The target was the microcin J25-processing protein McjB C-terminal domain-containing protein from Emticicia.

Target sequence: MRFLKKTRAFFRWSLRRKLLLAFTVPLSLYSFFLFRFFQSNARFGERNKPVDIDNNVDMQLVRDISIVIKVVAKYSFWNNVCRHQAYQAKVLCRLYGIPYKIYVGFKKNEAGAIEGHAWTTVNGQFVTGFCVVEDYVVHSTFA

Starting minibinder sequence: SDPLAGVDMDVFLEYMDAALAESTNEDLKEALREVKPILEELKKEIDEAGEKVPDEKERRRFKGEKYMGVIAPAAFVLNMANVDFDDLDAIDN

A model of the two together, with the target as the first chain:
Amino acid sequence: MRFLKKTRAFFRWSLRRKLLLAFTVPLSLYSFFLFRFFQSNARFGERNKPVDIDNNVDMQLVRDISIVIKVVAKYSFWNNVCRHQAYQAKVLCRLYGIPYKIYVGFKKNEAGAIEGHAWTTVNGQFVTGFCVVEDYVVHSTFA
Amino acid sequence: SDPLAGVDMDVFLEYMDAALAESTNEDLKEALREVKPILEELKKEIDEAGEKVPDEKERRRFKGEKYMGVIAPAAFVLNMANVDFDDLDAIDN
Repeated sequence: MRFLKKTRAFFRWSLRRKLLLAFTVPLSLYSFFLFRFFQSNARFGERNKPVDIDNNVDMQLVRDISIVIKVVAKYSFWNNVCRHQAYQAKVLCRLYGIPYKIYVGFKKNEAGAIEGHAWTTVNGQFVTGFCVVEDYVVHSTFA
Repeated sequence: SDPLAGVDMDVFLEYMDAALAESTNEDLKEALREVKPILEELKKEIDEAGEKVPDEKERRRFKGEKYMGVIAPAAFVLNMANVDFDDLDAIDN
């Protein structure tokens, strides 16, 4: 059975990461419909709220969250880009009580058009939307 | 509540059709062929049930909730069919 062969490789993931994946697929789909209906960034959290470093955060859990969001986005055939992924990171971080920060910025691309981007950090480490931050002008942050 | 009213089965089916036309992953394509008629039949049943809800706002919420209830497990199956498990090992490194 082809499905069973594929799940055999998946078996090597930790139980925690598997559960995160199972939750993140429907969460990504929810974010897809959310941003088709709502264009506002208000869903990312409180605008311009300061966030302190929290040395008690399990950074391996943050890595698991980041990897799972990346995998779901890579293999989803529905629209799952930086804003959807930032929303997913917010939901997962809040579920675990992890302080997060979402940045919304823009830059002028090589074609001269304005390009927006959203990325998420925990304790200054990227969770979603990996980029060269210096290329962007930060418009707003959310926490 | 309001985001669930925005859930649209036709939009999801359009993305499924695009994936079927464009993907080179035979596992995903096989899963899409199996799942699509199931979702189309479920959509028909949900739409018929929705016609029994007289209030427009309540009807949209009813349909959106029911659509999400069938799309979510389908999306999980389809996503898993699309995963390249060799790539998962590389990503973890």

All structures and binding effects here were computed rather than measured, so experiments might show something different.

The binder with asparagine 82 mutated to methionine was predicted to underperform the starting design by a wide margin. In helix 3, Asn82 had hydrogen-bonded to the backbone of target Tyr75. Methionine still touched that tyrosine but lacked the amide needed for the bond, a likely reason for the loss.

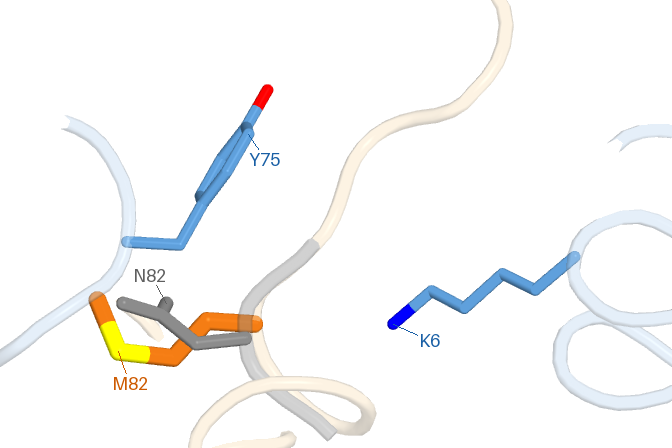
Asparagine 82 to methionine near target Lys6 and Tyr75, with the old side chain gray, the new one orange and target residues blue. In every panel, a dashed line is a polar contact in that particular model; the text follows the consensus of the predictions, so the two can differ.

The next mutant changed leucine 78 to valine and valine 83 to leucine, and its predicted affinity fell. Position 78 in helix 3 still met target Phe77, and loop position 83 still met target Tyr75. However, hydrogen bonds from binder residue 83 to target Lys6 and from binder Asn79 to target Tyr75 disappeared. The starting design was kept.

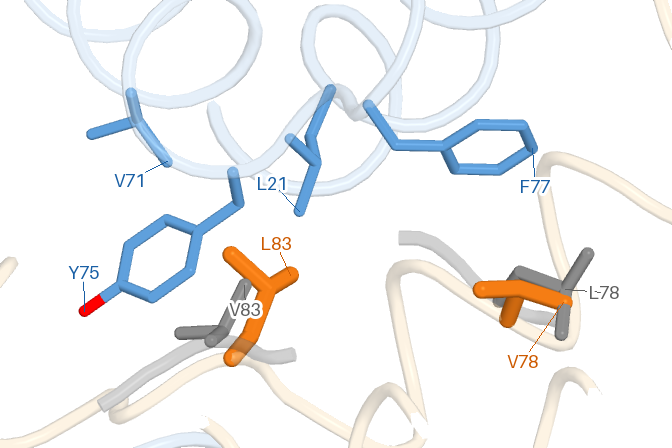
Leucine 78 to valine and valine 83 to leucine, with target Leu21, Val71, Tyr75 and Phe77.

The model indicated that mutating isoleucine 71 to methionine and phenylalanine 76 to leucine strengthened the interface. In helix 3, position 71 shifted from target Leu29 to Phe33, while Leu76 kept the contacts with target Ala22 and Val25. Flexible side chains may have fitted this hydrophobic helix better, though neither mutation was tested alone. This became the best design so far.

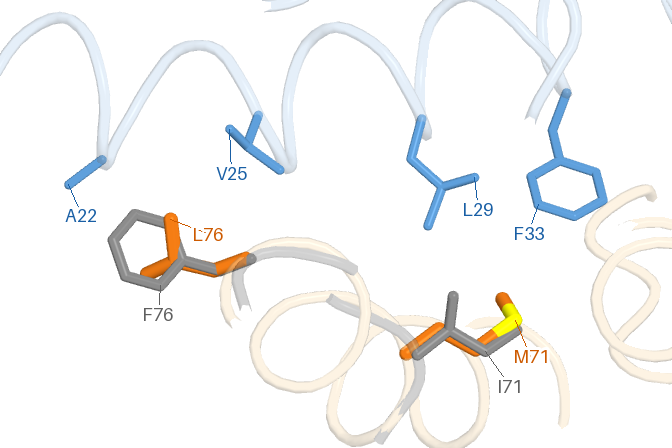
Isoleucine 71 to methionine and phenylalanine 76 to leucine, with target Ala22, Val25, Leu29 and Phe33.

Modeling suggested that, upon mutation of phenylalanine 12 to valine and valine 83 to isoleucine, the binder roughly retained its affinity. Position 12 in helix 1 traded target Leu29, Phe77 and Trp78 for Phe33, while Ile83 added target Val71. Gains may have offset losses, and neither mutation was kept.

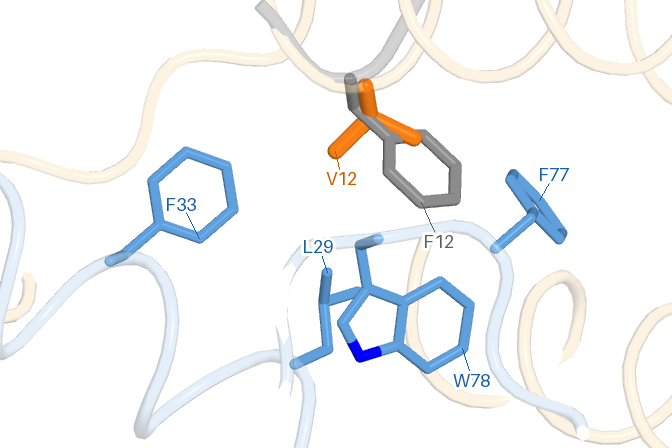
Phenylalanine 12 to valine, with target Leu29, Phe33, Phe77 and Trp78.

The binder was altered by mutating aspartate 8 to leucine and methionine 68 to isoleucine. Its predicted grip loosened greatly. Loop residue Leu8 reached target Phe33 and Phe37, but the shorter, branched Ile68 in helix 3 lost target Tyr30. Binder Pro3 also came away from target Tyr30, Leu34 and Phe38.

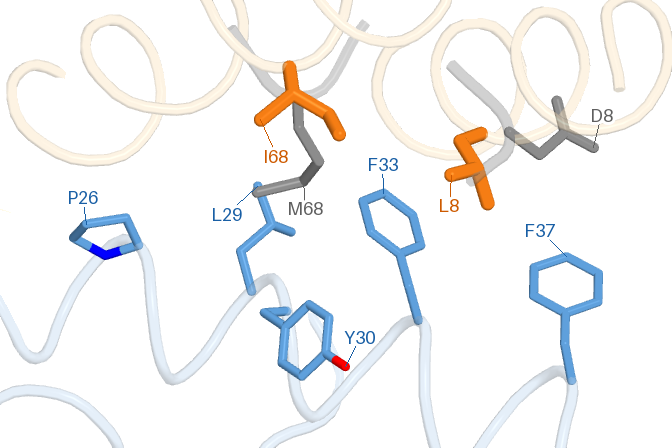
Aspartate 8 to leucine and methionine 68 to isoleucine, with target Tyr30, Phe33 and Phe37.

Judged against the best design so far, leucine 76 to phenylalanine with methionine 80 to phenylalanine diminished predicted binding. Position 76 kept its partners, but position 80, also in helix 3, left target Phe10 and Leu21 for the more polar Thr7. A rigid ring may have fitted poorly there, although the reversion at 76 could also have contributed.

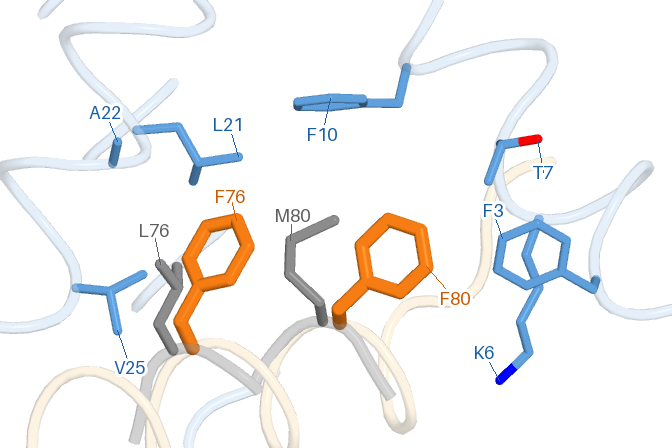
Leucine 76 to phenylalanine and methionine 80 to phenylalanine, with target Thr7, Phe10, Leu21, Ala22 and Val25.

The mutant with phenylalanine 12 to leucine and leucine 32 to phenylalanine was predicted to fall far short of the best design so far. Leu12 no longer reached target Trp78, while position 32 in helix 2 stayed against target Phe77. Valine at 12 had lost Trp78 in a mutant that held steady, so that contact alone hardly explained the drop.

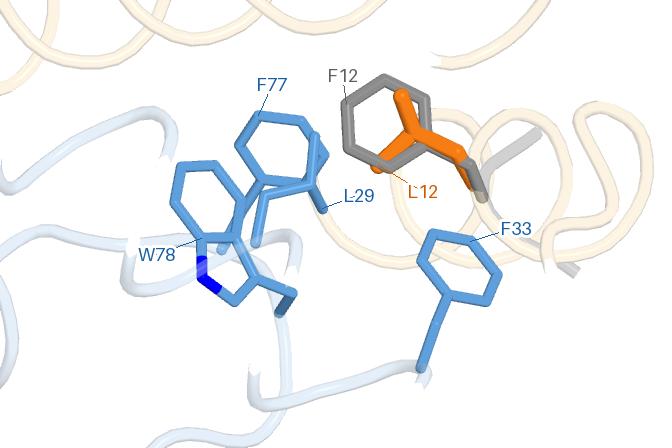
Phenylalanine 12 to leucine, with target Leu29, Phe33, Phe77 and Trp78.

The binder was then modified through leucine 4 to tryptophan, tyrosine 15 to asparagine and leucine 28 to phenylalanine, and its predicted affinity rose. Loop position 4 stayed on target Tyr30, which now hydrogen-bonded to the backbone of binder Pro3. Asn15 in helix 1 gave up target Phe32 and Trp78 but kept Phe77, which Phe28 in helix 2 newly reached. Credit could not be divided, and all three mutations were carried forward.

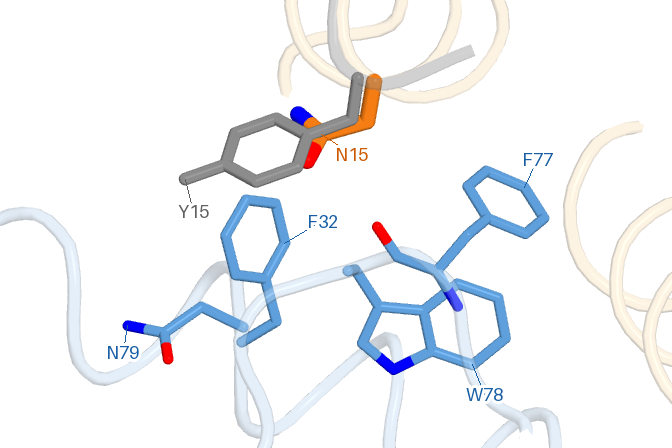
Tyrosine 15 to asparagine, with target Phe32, Phe77, Trp78 and Asn79.

According to the model, glycine 6 to tryptophan with alanine 72 to isoleucine greatly weakened the interface. Loop residue Trp6 spread over target Tyr30, Phe33, Leu34, Phe37 and Phe38, and Ile72 in helix 3 met target Pro26. Yet binder Pro3 and Met68 lost target Tyr30, and binder Leu76 lost target Ala22. The added bulk may have disturbed the existing fit.

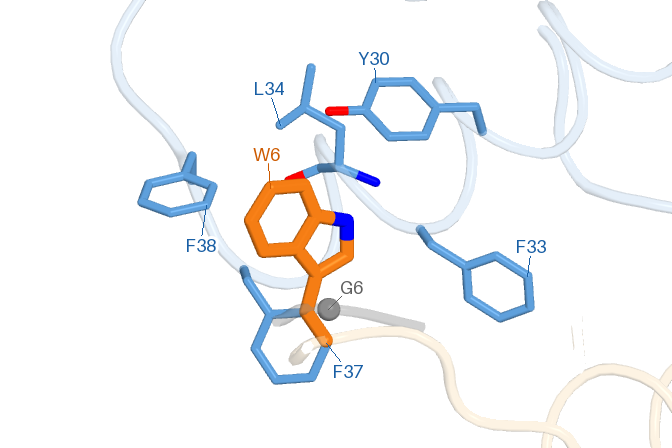
Glycine 6 to tryptophan, with target Tyr30, Phe33, Leu34, Phe37 and Phe38.

Modeling suggested that, upon mutation of asparagine 79 to methionine, the binder kept about the same affinity. This helix 3 position had rested on target Val25 and now also reached Leu21, Val72 and Tyr75. Binder Met68 lost target Tyr30, perhaps cancelling the benefit, and the mutant was set aside.

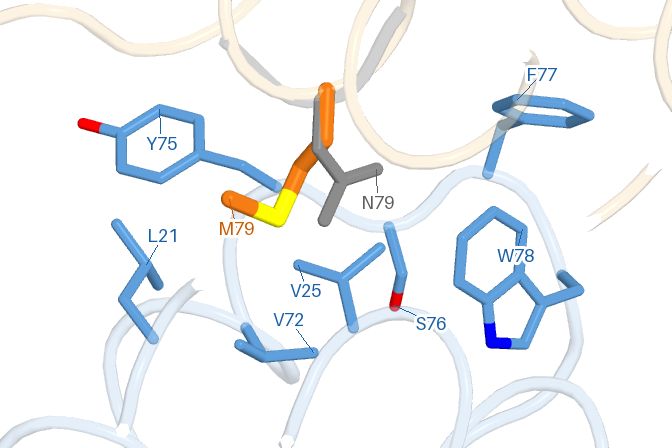
Asparagine 79 to methionine, with target Leu21, Val25, Val72 and Tyr75.

The binder was altered by mutating phenylalanine 12 to tryptophan. Its computed grip loosened. The larger ring met the same target residues, Leu29, Phe77 and Trp78, and binder Asp89 gained a salt bridge with target Arg12. The contacts did not explain the decline.

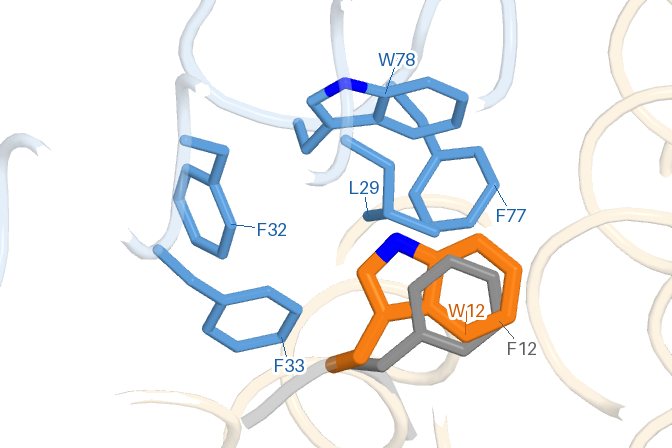
Phenylalanine 12 to tryptophan, with target Leu29, Phe77 and Trp78.

Compared with the best design so far, proline 3 to valine, valine 7 to isoleucine and valine 83 to leucine made no clear difference to predicted binding. Val3 exchanged a backbone hydrogen bond to target Tyr30 for nonpolar contact with Tyr30, Leu34 and Phe38. Ile7 and Leu83 kept target Phe33 and Tyr75, respectively. These loop mutations were not retained.

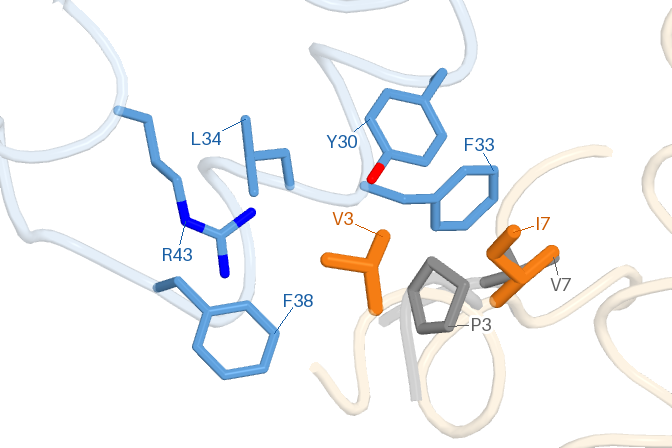
Proline 3 to valine and valine 7 to isoleucine near target Tyr30, Phe33, Leu34 and Phe38, with the old binder laid onto the new pose.

The binder with methionine 16 mutated to glutamate was predicted to bind far less well than the best design so far. Met16 in helix 1 had lain against target Phe77, whereas the mutant could not be placed reliably on the target. Burying a charge beside that ring was plausibly costly, but there was no dependable structure to confirm it.

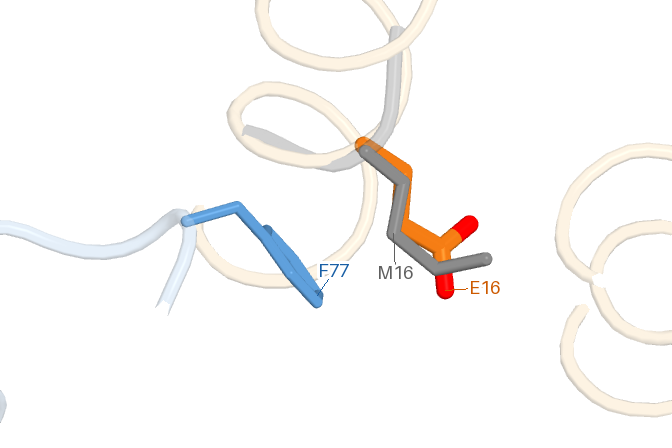
Methionine 16 to glutamate near target Phe77, with the mutant laid onto the earlier design's pose.

The next mutant carried valine 11 to glutamate and asparagine 25 to tyrosine, and its predicted affinity fell sharply. Glu11 in helix 1 formed a salt bridge with target Arg36 but lost Phe33, and loop residue Tyr25 hydrogen-bonded to target Lys6. The new polar bonds may not have repaid the cost of stripping water from a carboxylate beside aromatic rings.

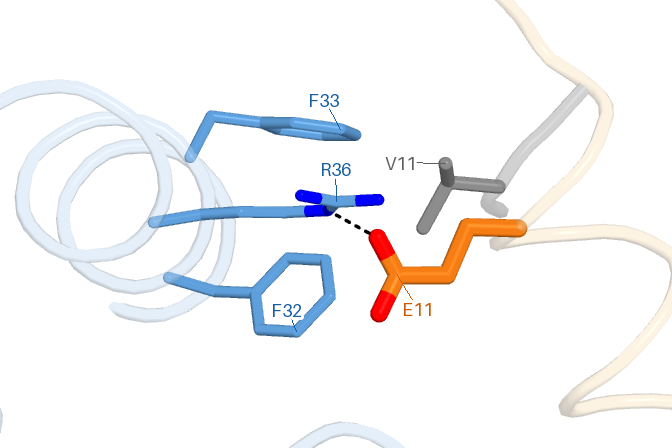
Valine 11 to glutamate, with target Phe32, Phe33 and Arg36.

The model indicated that asparagine 15 to glutamate left the interface about as strong as before. Glu15 kept target Phe77 and added Phe32. Unlike its neighbor at 16, this position tolerated a charge, perhaps because the tip could stay in water. Asparagine was retained.

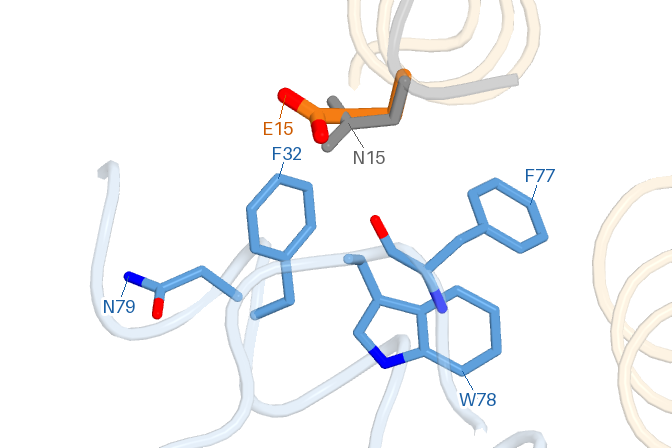
Asparagine 15 to glutamate, with target Phe32, Phe77, Trp78 and Asn79.

Modeling suggested that, upon mutation of asparagine 79 to phenylalanine, the binder gained affinity. The ring kept target Val25 and added Leu21, Val71, Val72 and Tyr75. Methionine had reached most of this hydrophobic patch without benefit, so the difference may have lain in filling it out to Val71 while sparing contacts elsewhere. The mutation was kept.

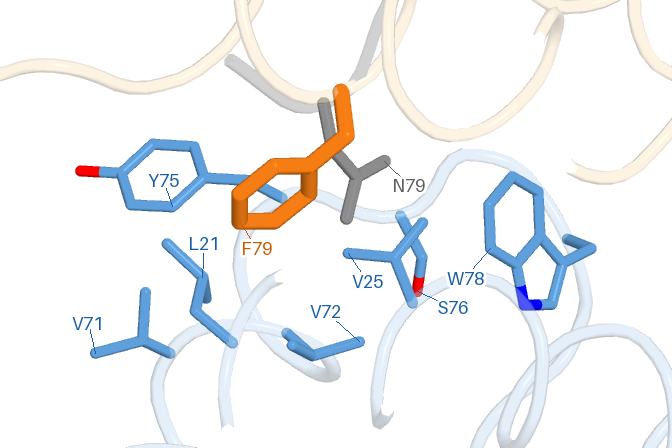
Asparagine 79 to phenylalanine, with target Leu21, Val25, Val71, Val72 and Tyr75.

The binder was altered by mutating asparagine 15 to glutamate and phenylalanine 28 to serine. Its predicted grip stayed much as it was. Glu15 again added target Phe32. Ser28 lost target Phe77, but binder Leu32 made contact with that ring, possibly compensating. Neither mutation was adopted.

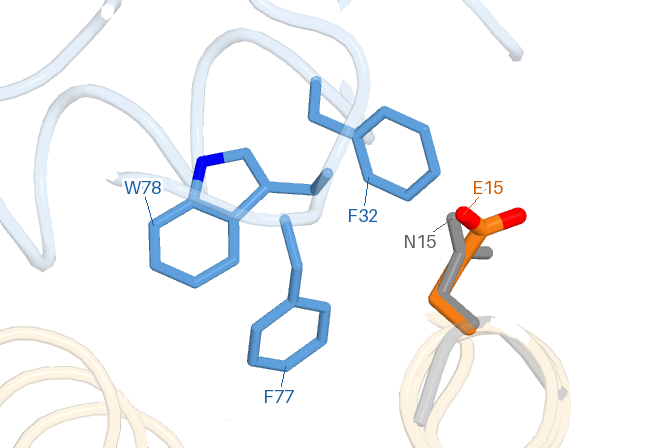
Asparagine 15 to glutamate, with target Phe32, Phe77 and Trp78.

Judged against the best design so far, phenylalanine 28 to leucine with aspartate 89 to valine conferred no clear change in predicted binding. Binder Leu32 again met target Phe77 as position 28 let go. In helix 4, Asp89 had only grazed target Ala9, and valine found no lasting partner. This mutant was also set aside.

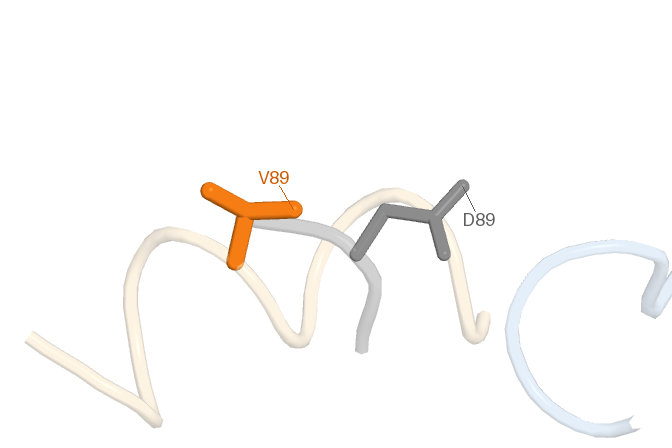
Aspartate 89 to valine, with the old binder laid onto the new pose and no target residue near enough to draw.

The best design overall combined leucine 4 to tryptophan, tyrosine 15 to asparagine, leucine 28 to phenylalanine, isoleucine 71 to methionine, phenylalanine 76 to leucine and asparagine 79 to phenylalanine. It was predicted to bind far better than the start, with a confidently modeled interface.

Final sequence: SDPWAGVDMDVFLENMDAALAESTNEDFKEALREVKPILEELKKEIDEAGEKVPDEKERRRFKGEKYMGVMAPAALVLFMANVDFDDLDAIDN

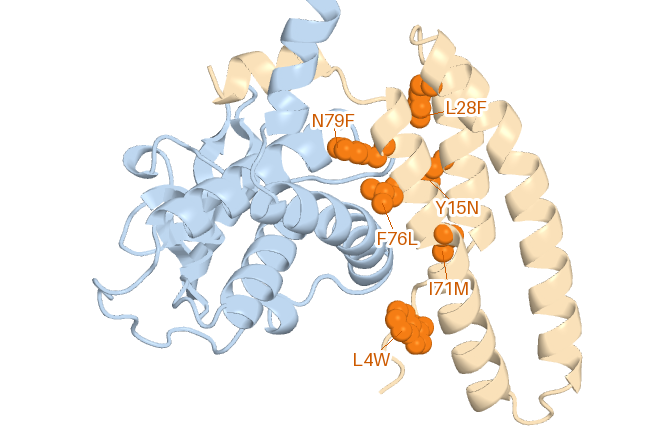
The final complex, with the target pale blue, the binder pale orange and side chains that differ from the start as orange spheres.

The predictions favored a binder that covered the target's hydrophobic surfaces with well-fitted nonpolar side chains. The clearest case was phenylalanine at binder position 79, set among target Leu21, Val25, Val71, Val72 and Tyr75. Binder Phe12 and Met16 lay against target Phe77, while binder Trp4, Val11, Met68, Met71 and Leu76 lined the target helix from Ala22 to Phe33, though these last five were only varied alongside other mutations. Among polar residues, the predictions favored binder Asn82 for bonding to the backbone of target Tyr75. Binder Asp87 and Asp92 formed salt bridges with target Lys74 and Arg17 but were never varied. Binder positions 15, 28 and 89 appeared more forgiving.

In the binder, the predictions argued against glutamate at 16, methionine at 82 and tryptophan at 12. Less certainly, since the mutations came in pairs, they also disfavored glutamate at 11, isoleucine at 68 and extra bulk at 6, 32, 72 or 80. Added contacts alone were a poor guide to predicted affinity, especially when existing ones were lost in exchange.